Client: Which surface of the target does this antibody Fv cover?

Consultant: It covers a helix, neighbouring strands and several charged loops on a multi-ubiquitin domain-containing protein from Actinomycetes. All structures and binding effects here are computed predictions, not laboratory measurements.

Client: Here is the target: MTTQQDLAAASKKKDRKMTITIDSKKYTVRDDDWEARALLLLAGLDPAEYDLAQIKRNGTLKRFKDRQIVKVEDGDEFESVKQDGPVA

And here is the starting binder: VH: QVQLVQSGAEVKKPGASVKVSCKASGYDLTFYFLHWVRQAPGQGLEWMGYIFPKTGYAKYAQNFQDRVTMTRDTSISTAYMELSRLRSDDTAVYYCARNLAPFIPVRGMAYWGQGTTVTVSS VL: DIVMSQSPSSLSASVGDRVTITCKSSQSLFLEENNRNLLAWYQQKPGKSPKLLIYWASTRASGVPDRFSGSGSGTDFTLTISSLQPEDFATYYCQQYYDLETFGQGTKLEIK

Modelled complex:
């Protein structure tokens, strides 16, 4: 039990609701650290087919690998990017 | 206190199916990936797959893809693993296991069920 | 798929010995974006569930004695027990979580 309790104690100050978007749909979350694949799954997307990307303030996209830790802040905007896409 | 309590031992005939349950207590099942791992007698650990209980999405190891189904019932904080078309070499102890932290890659399976022995014999 | 190979498959040692167990992966487990090697070590005693010892290749889980240490990067990893205790006789597994989750074959550590 010690490991879970230690982590819970370390993060107990993080009890705030945040609103993020994924593909322009809003989601309410309370944890600020997420694997990118967990955010994809929250949005109903298969991590084998899509990557998560964040829309940066300068308008560029930052892509994440599935196992990459994403630090989520209120108002963050994400979108999905299809991994395999031959040019038609 | 985090606990994963699994269903009891099963004896099955070849060709049957088995469904093992894993009841979570002391935490919210929907915040953590849950893995299933088996161990044949005298052998090593073999990962079978995971479920993301918040949505029910599951991902399976390739050699179990066509025979395994992982589900959950969040209303009773319980996950399930069903293995079909059993063979004698499916005789093993089956474990459920949870990652250390919610939604993040603090890697490793920190909490384990007690194991469920499944014996497949004619 | 990532293949994990442990060596030795078994070893005998005495209380107080320093022991080293190795684990090799078929591809790099280093994720640059997290600055982490995505590898864990487990201890399993007969009839018991596995116990997490090390994650991120070198970080001890809470409550794990400091005689256990993990090292290595990329494809080559090592678990070291600096002064073997009677309770350390067990089987040890490495596990990658870079792409899916696969375990090494295990290393059985027996009393000499």
């Amino acid at each position: 039990m010690t490991t879970q309790q230690d982590l819970a104690a370390a993060s107990k100050k993080k009890d705030r609701k945040m609103t993020i978007t994924i593909d322009s749909k809003k989601y309410t979350v309370r944890d600020d650290d997420w694997e990118a694949r967990a955010l994809l799954l929250l949005a109903g997307l298969d991590p084998a087919e899509y990557d998560l990307a964040q829309i940066k303030r300068n308008g560029t996209l930052k892509r994440f690998k599935d196992r990459q830790i994403v630090k989520v802040e209120d108002g963050d905007e994400f979108e999905s990017v299809k991994q395999d896409g031959p040019v038609a | 206190q985090v606990q994963l309590v699994q269903s009891g031992a099963e004896v099955k005939k070849p060709g049957a199916s088995v469904k093992v349950s894993c009841k979570a207590s002391g935490y919210d099942l929907t915040f953590y990936f849950l893995h299933w791992v088996r161990q044949a007698p005298g052998q090593g650990l073999e990962w079978m797959g995971y479920i993301f209980p918040k949505t029910g999405y599951a991902k399976y190891a390739q050699n179990f893809q066509d025979r395994v189904t992982m589900t959950r019932d969040t209303s009773i904080s319980t996950a399930y693993m069903e293995l079909s078309r059993l063979r004698s070499d499916d005789t093993a102890v089956y474990y459920c296991a949870r990652n250390l932290a919610p939604f993040i890659p603090v890697r490793g399976m920190a909490y384990w069920g007690q194991g469920t022995t499944v014996t497949v014999s004619s | 798929d990532i293949v994990m190979s442990q060596s030795p498959s078994s070893l005998s040692a005495s209380v107080g010995d320093r022991v080293t167990i190795t684990c090799k992966s078929s591809q790099s487990l280093f994720l640059e974006e997290n600055n982490r090697n995505l590898l864990a070590w487990y201890q399993q005693k007969p009839g018991k569930s596995p116990k997490l010892l090390i994650y991120w290749a070198s970080t001890r889980a809470s409550g794990v004695p400091d005689r256990f240490s993990g090292s290595g990067s990329g494809t080559d990893f090592t678990l070291t027990i600096s002064s073997l205790q009677p309770e350390d006789f067990a089987t040890y597994y490495c596990q990658q979580y870079y792409d899916l989750e696969t375990f090494g074959q295990g290393t059985k550590l027996e009393i000499k």

Numbering runs sequentially along each chain, with binder residues marked heavy or light. What does heavy Tyr57 to Leu do?

Consultant: It gives a large predicted loss against the start. In CDR-H2, the tyrosine rests against target Leu41, Asp46 and Pro47 and hydrogen-bonds to Asp46. The variant has no reliable pose, perhaps because leucine supplies neither the broad ring nor the hydroxyl.

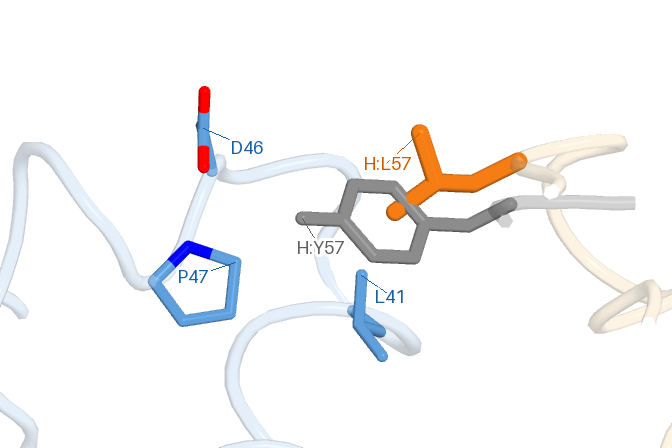
Heavy Tyr57 to Leu, with the old side chain gray, the new one orange, and target Leu41, Asp46 and Pro47 blue. In every panel, a dashed line is a polar contact in that particular model; the text follows the consensus of the predictions, so the two can differ.

Client: What about heavy Thr55 to Tyr, in the same loop?

Consultant: The predicted loss is large. Threonine only grazes target Leu41, and with tyrosine the binder's placement becomes uncertain. There may be too little room beside the helix for a ring.

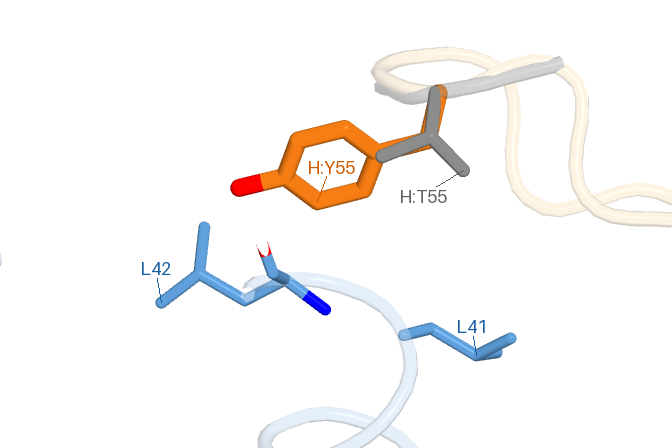
Heavy Thr55 to Tyr, overlaid on the earlier pose, near target Leu41 and Leu42.

Client: And heavy Phe52 to Ile?

Consultant: That also brings a large predicted loss. This CDR-H2 ring lies against Ala38 and Leu41 on the target helix. Isoleucine yields no trustworthy complex despite being hydrophobic, which suggests that the ring's flat shape or reach matters.

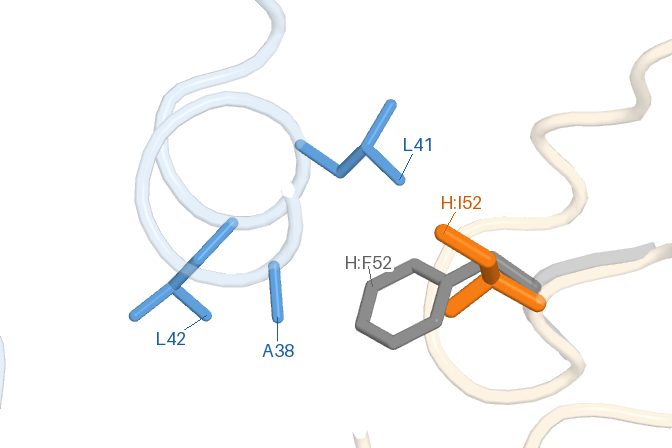
Heavy Phe52 to Ile, overlaid on the earlier pose, with target Ala38, Leu41 and Leu42.

Client: How does heavy Tyr50 to Trp fare together with heavy Ile104 to Asn?

Consultant: The pair gives a predicted loss. Tyr50 in CDR-H2 brushes target Arg37, while Ile104 in CDR-H3 sits against target Asp33 and Trp34. The new contacts are uncertain. Either the bulkier ring or the loss of nonpolar packing could be responsible.

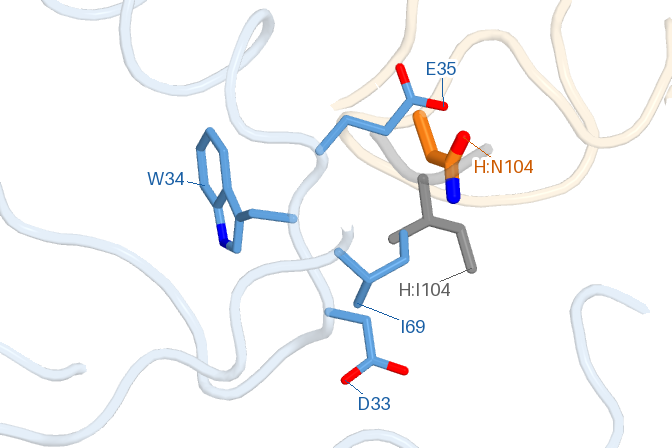
Heavy Ile104 to Asn beside target Asp33, Trp34, Glu35 and Ile69.

Client: What happens with light Asn34 to Trp?

Consultant: A large loss is predicted. This CDR-L1 asparagine hydrogen-bonds to the backbone of target Arg67 and Ile69 and nestles against Gln68 and Ile69. Tryptophan probably cannot reproduce the small amide's bonding in that space, and the variant finds no dependable fit.

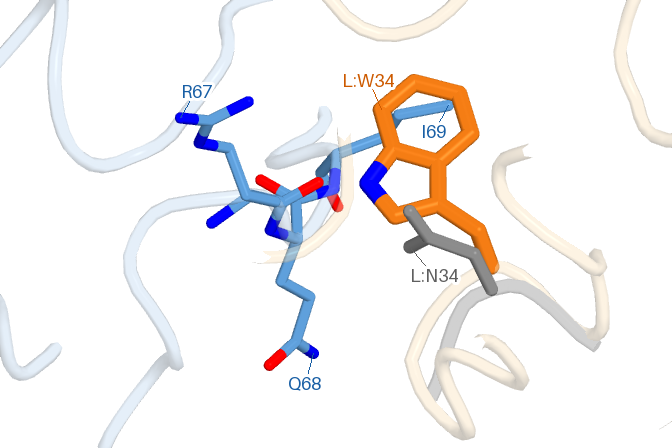
Light Asn34 to Trp, overlaid on the earlier pose, with target Arg67, Gln68 and Ile69.

Client: And heavy Phe33 to Val?

Consultant: It comes out as a large predicted loss. From CDR-H1, the phenylalanine spans target Arg37, Ala38 and Leu41. Valine is likely too short to cover that stretch of helix, though the variant's pose is too uncertain to show it.

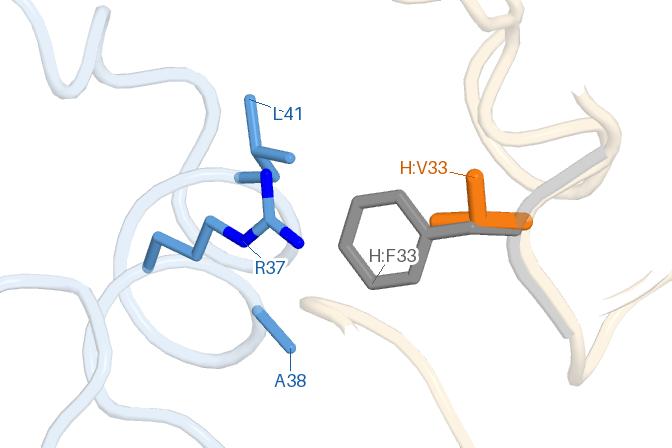
Heavy Phe33 to Val, overlaid on the earlier pose, beside target Arg37, Ala38 and Leu41.

Client: What about light Leu38 to Arg with light Asp99 to Asn?

Consultant: Together they produce a large predicted loss. Leu38 in CDR-L1 leans on target Arg67, which Asp99 in CDR-L3 only skims. Adding a positive charge and removing a negative one near an arginine could cause repulsion, but no clear pose emerges and the effects cannot be separated.

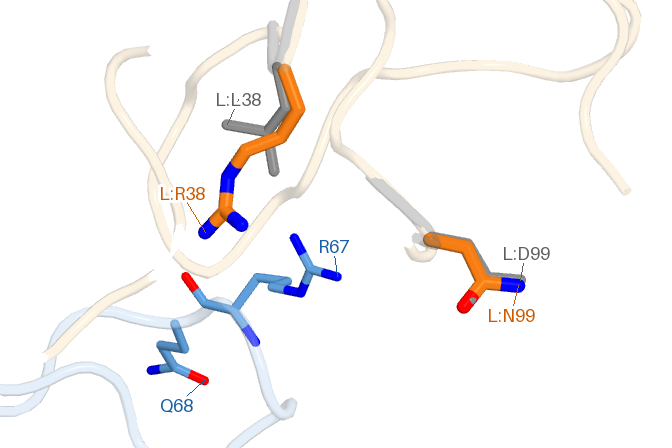
Light Leu38 to Arg and Asp99 to Asn, overlaid on the earlier pose, near target Arg67 and Gln68.

Client: How does heavy Lys59 to Val compare?

Consultant: It shows a large predicted loss, so the start remains the best design so far. This CDR-H2 lysine scarcely reaches target Ala48, yet with valine the binder cannot be placed reliably. The contacts do not explain it.

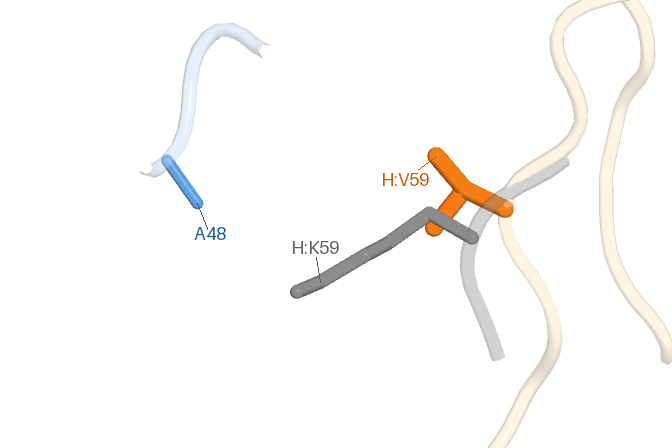
Heavy Lys59 to Val near target Ala48.

Client: What comes of heavy Phe31 to Lys with heavy Val106 to Thr?

Consultant: A predicted gain, making this the best design so far. Neither old residue has a steady target contact. Now Lys31 in CDR-H1 forms a salt bridge with target Asp31. Thr106 in CDR-H3 hydrogen-bonds to target Glu35, partly through backbone, and rests against Glu35 and Arg67. At target Arg67, light Tyr98 gains a backbone hydrogen bond while light Glu101 loses its salt bridge. Polar residues seem to suit these charged partners, although neither mutation can be credited alone. Both carry forward.

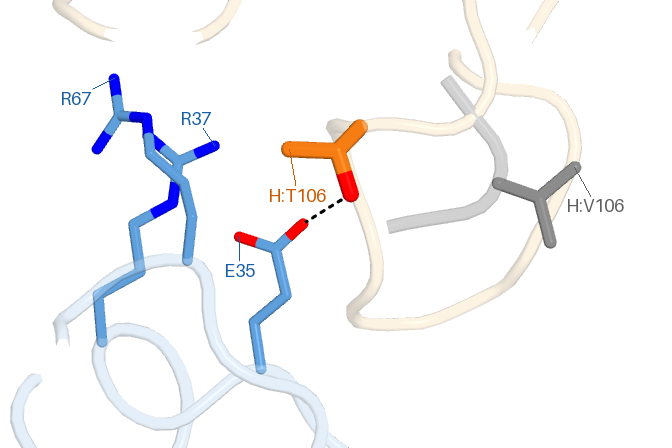
Heavy Val106 to Thr, with the old binder overlaid on the new pose, near target Glu35, Arg37 and Arg67.

Client: On that background, what does light Leu31 to Glu do?

Consultant: The result is a large predicted loss. This CDR-L1 leucine lies against target Arg67. Glutamate offers a complementary charge but leaves the pose in doubt, so nonpolar contact along the arginine may matter more here.

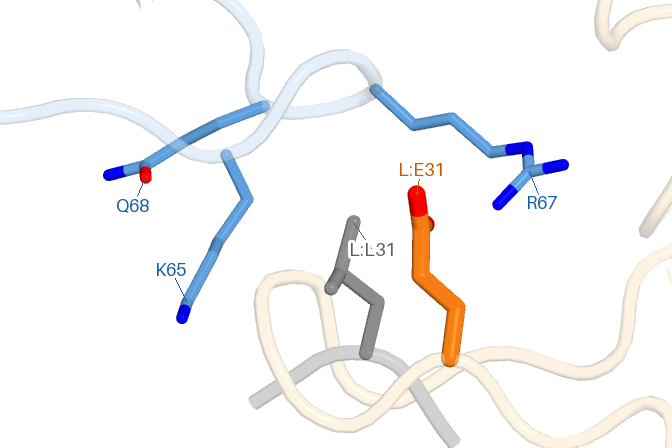
Light Leu31 to Glu beside target Lys65, Arg67 and Gln68.

Client: And heavy Tyr32 to Leu?

Consultant: Here too the predicted loss is large. Neither residue touches the target consistently, so contacts offer no explanation. The ring might support the shape of CDR-H1, where both its neighbours meet the target.

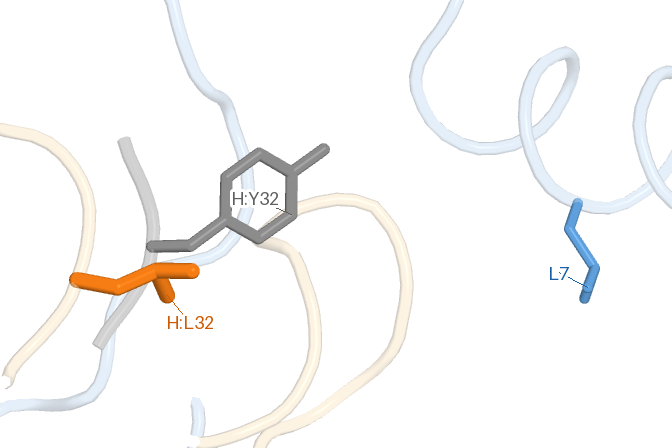
Heavy Tyr32 to Leu, shown with target Leu7.

Client: What about heavy Phe103 to Gly with light Ala61 to Glu?

Consultant: That variant suffers a large predicted loss. In CDR-H3, glycine keeps the backbone-to-backbone hydrogen bond with target Glu35 but gives up the ring's packing against Asp31, Trp34 and Ala38. The heavy Lys31 salt bridge also disappears, as do contacts from heavy Ile104 to target Ile69 and heavy Thr106 to target Arg67. Light position 61, in CDR-L2, has no steady contact either way, so the missing ring is the likelier cause, though it is not tested alone.

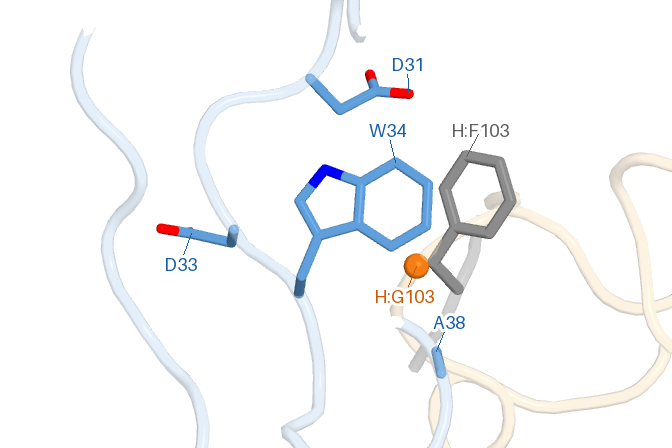
Heavy Phe103 to Gly among target Asp31, Asp33, Trp34 and Ala38.

Client: How does heavy Pro105 to Ser turn out?

Consultant: It brings a large predicted gain and joins the best design so far. The CDR-H3 proline simply rests against target Glu35 and Arg37. Serine makes a backbone hydrogen bond to Glu35, plus hydrogen bonds to Glu35, Arg37 and Arg67. Its hydroxyl and backbone NH, both absent in proline, plausibly satisfy this charged cluster.

The neighbours adjust too. Heavy Phe33 and Tyr50 settle against target Arg37, with Tyr50 adding a hydrogen bond. Heavy Thr106 keeps only its backbone bond at Glu35, and light Tyr98 loses its bond to Arg67.

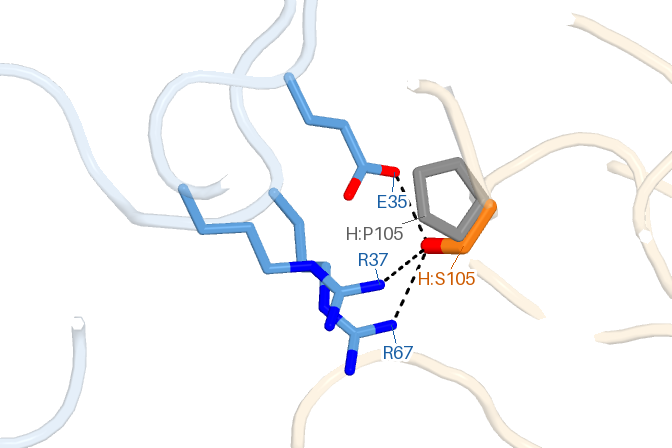
Heavy Pro105 to Ser with target Glu35, Arg37 and Arg67.

Client: And light Asp99 to Lys?

Consultant: Predicted binding is essentially unchanged, and the mutation is not kept. Either residue only brushes target Arg67, which may be why the charge reversal is tolerated, while some packing comes and goes elsewhere. This hints that light Leu38 to Arg drives the loss in the earlier pair, although the background and substitution differ.

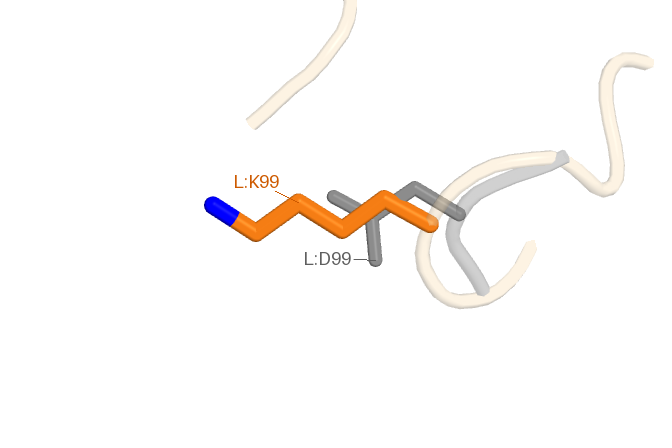
Light Asp99 to Lys, with no target residue close enough to draw.

Client: What does light Tyr97 to Ser do?

Consultant: It yields a predicted gain and is kept. Both residues make a backbone hydrogen bond from CDR-L3 to target Arg67, so that bond does not need the ring. Heavy Tyr50 loses its packing against target Arg37, and the contacts leave the gain unexplained.

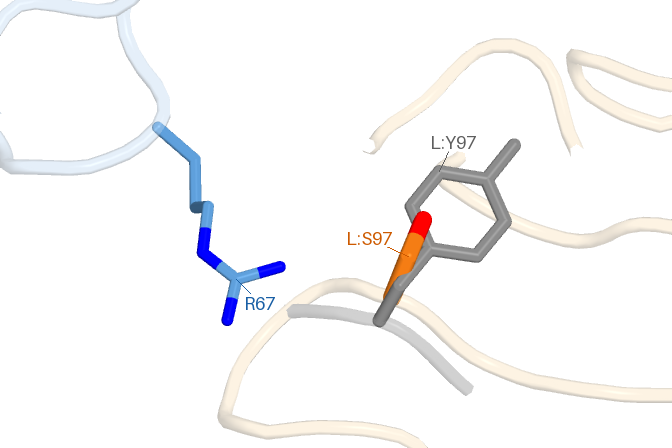
Light Tyr97 to Ser beside target Arg67.

Client: Which design is best overall?

Consultant: The one combining heavy Phe31 to Lys, Pro105 to Ser and Val106 to Thr with light Tyr97 to Ser. It shows a large predicted gain over the start and a confidently modelled interface.

Its sequence is: VH: QVQLVQSGAEVKKPGASVKVSCKASGYDLTKYFLHWVRQAPGQGLEWMGYIFPKTGYAKYAQNFQDRVTMTRDTSISTAYMELSRLRSDDTAVYYCARNLAPFISTRGMAYWGQGTTVTVSS VL: DIVMSQSPSSLSASVGDRVTITCKSSQSLFLEENNRNLLAWYQQKPGKSPKLLIYWASTRASGVPDRFSGSGSGTDFTLTISSLQPEDFATYYCQQSYDLETFGQGTKLEIK

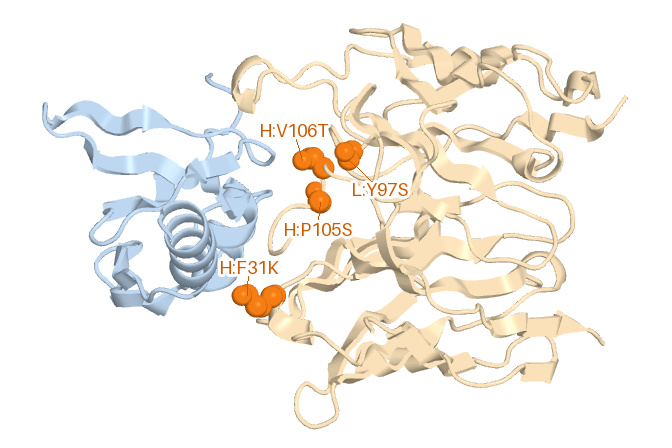
The final complex, with the target pale blue, the binder pale orange, and side chains that differ from the start as orange spheres.

Client: So what does this target want from a binder?

Consultant: The predictions favor aromatic rings at heavy 33, 52 and 57, and probably 103, covering the target helix around Ala38 and Leu41. For the charged cluster of target Glu35, Arg37 and Arg67, they favor a small hydrogen-bonding residue, serine, at heavy 105. Heavy Thr106 and Lys31 are favored as a pair, the lysine facing target Asp31. Around target Arg67, the preferred light residues are a nonpolar leucine at 31, a compact asparagine at 34 and serine at 97.

They argue against replacing those rings or heavy Tyr32 with smaller nonaromatic residues, adding bulk at heavy 55 or light 34, and putting valine at heavy 59 or glutamate at light 31. Arginine at light 38 is also suspect.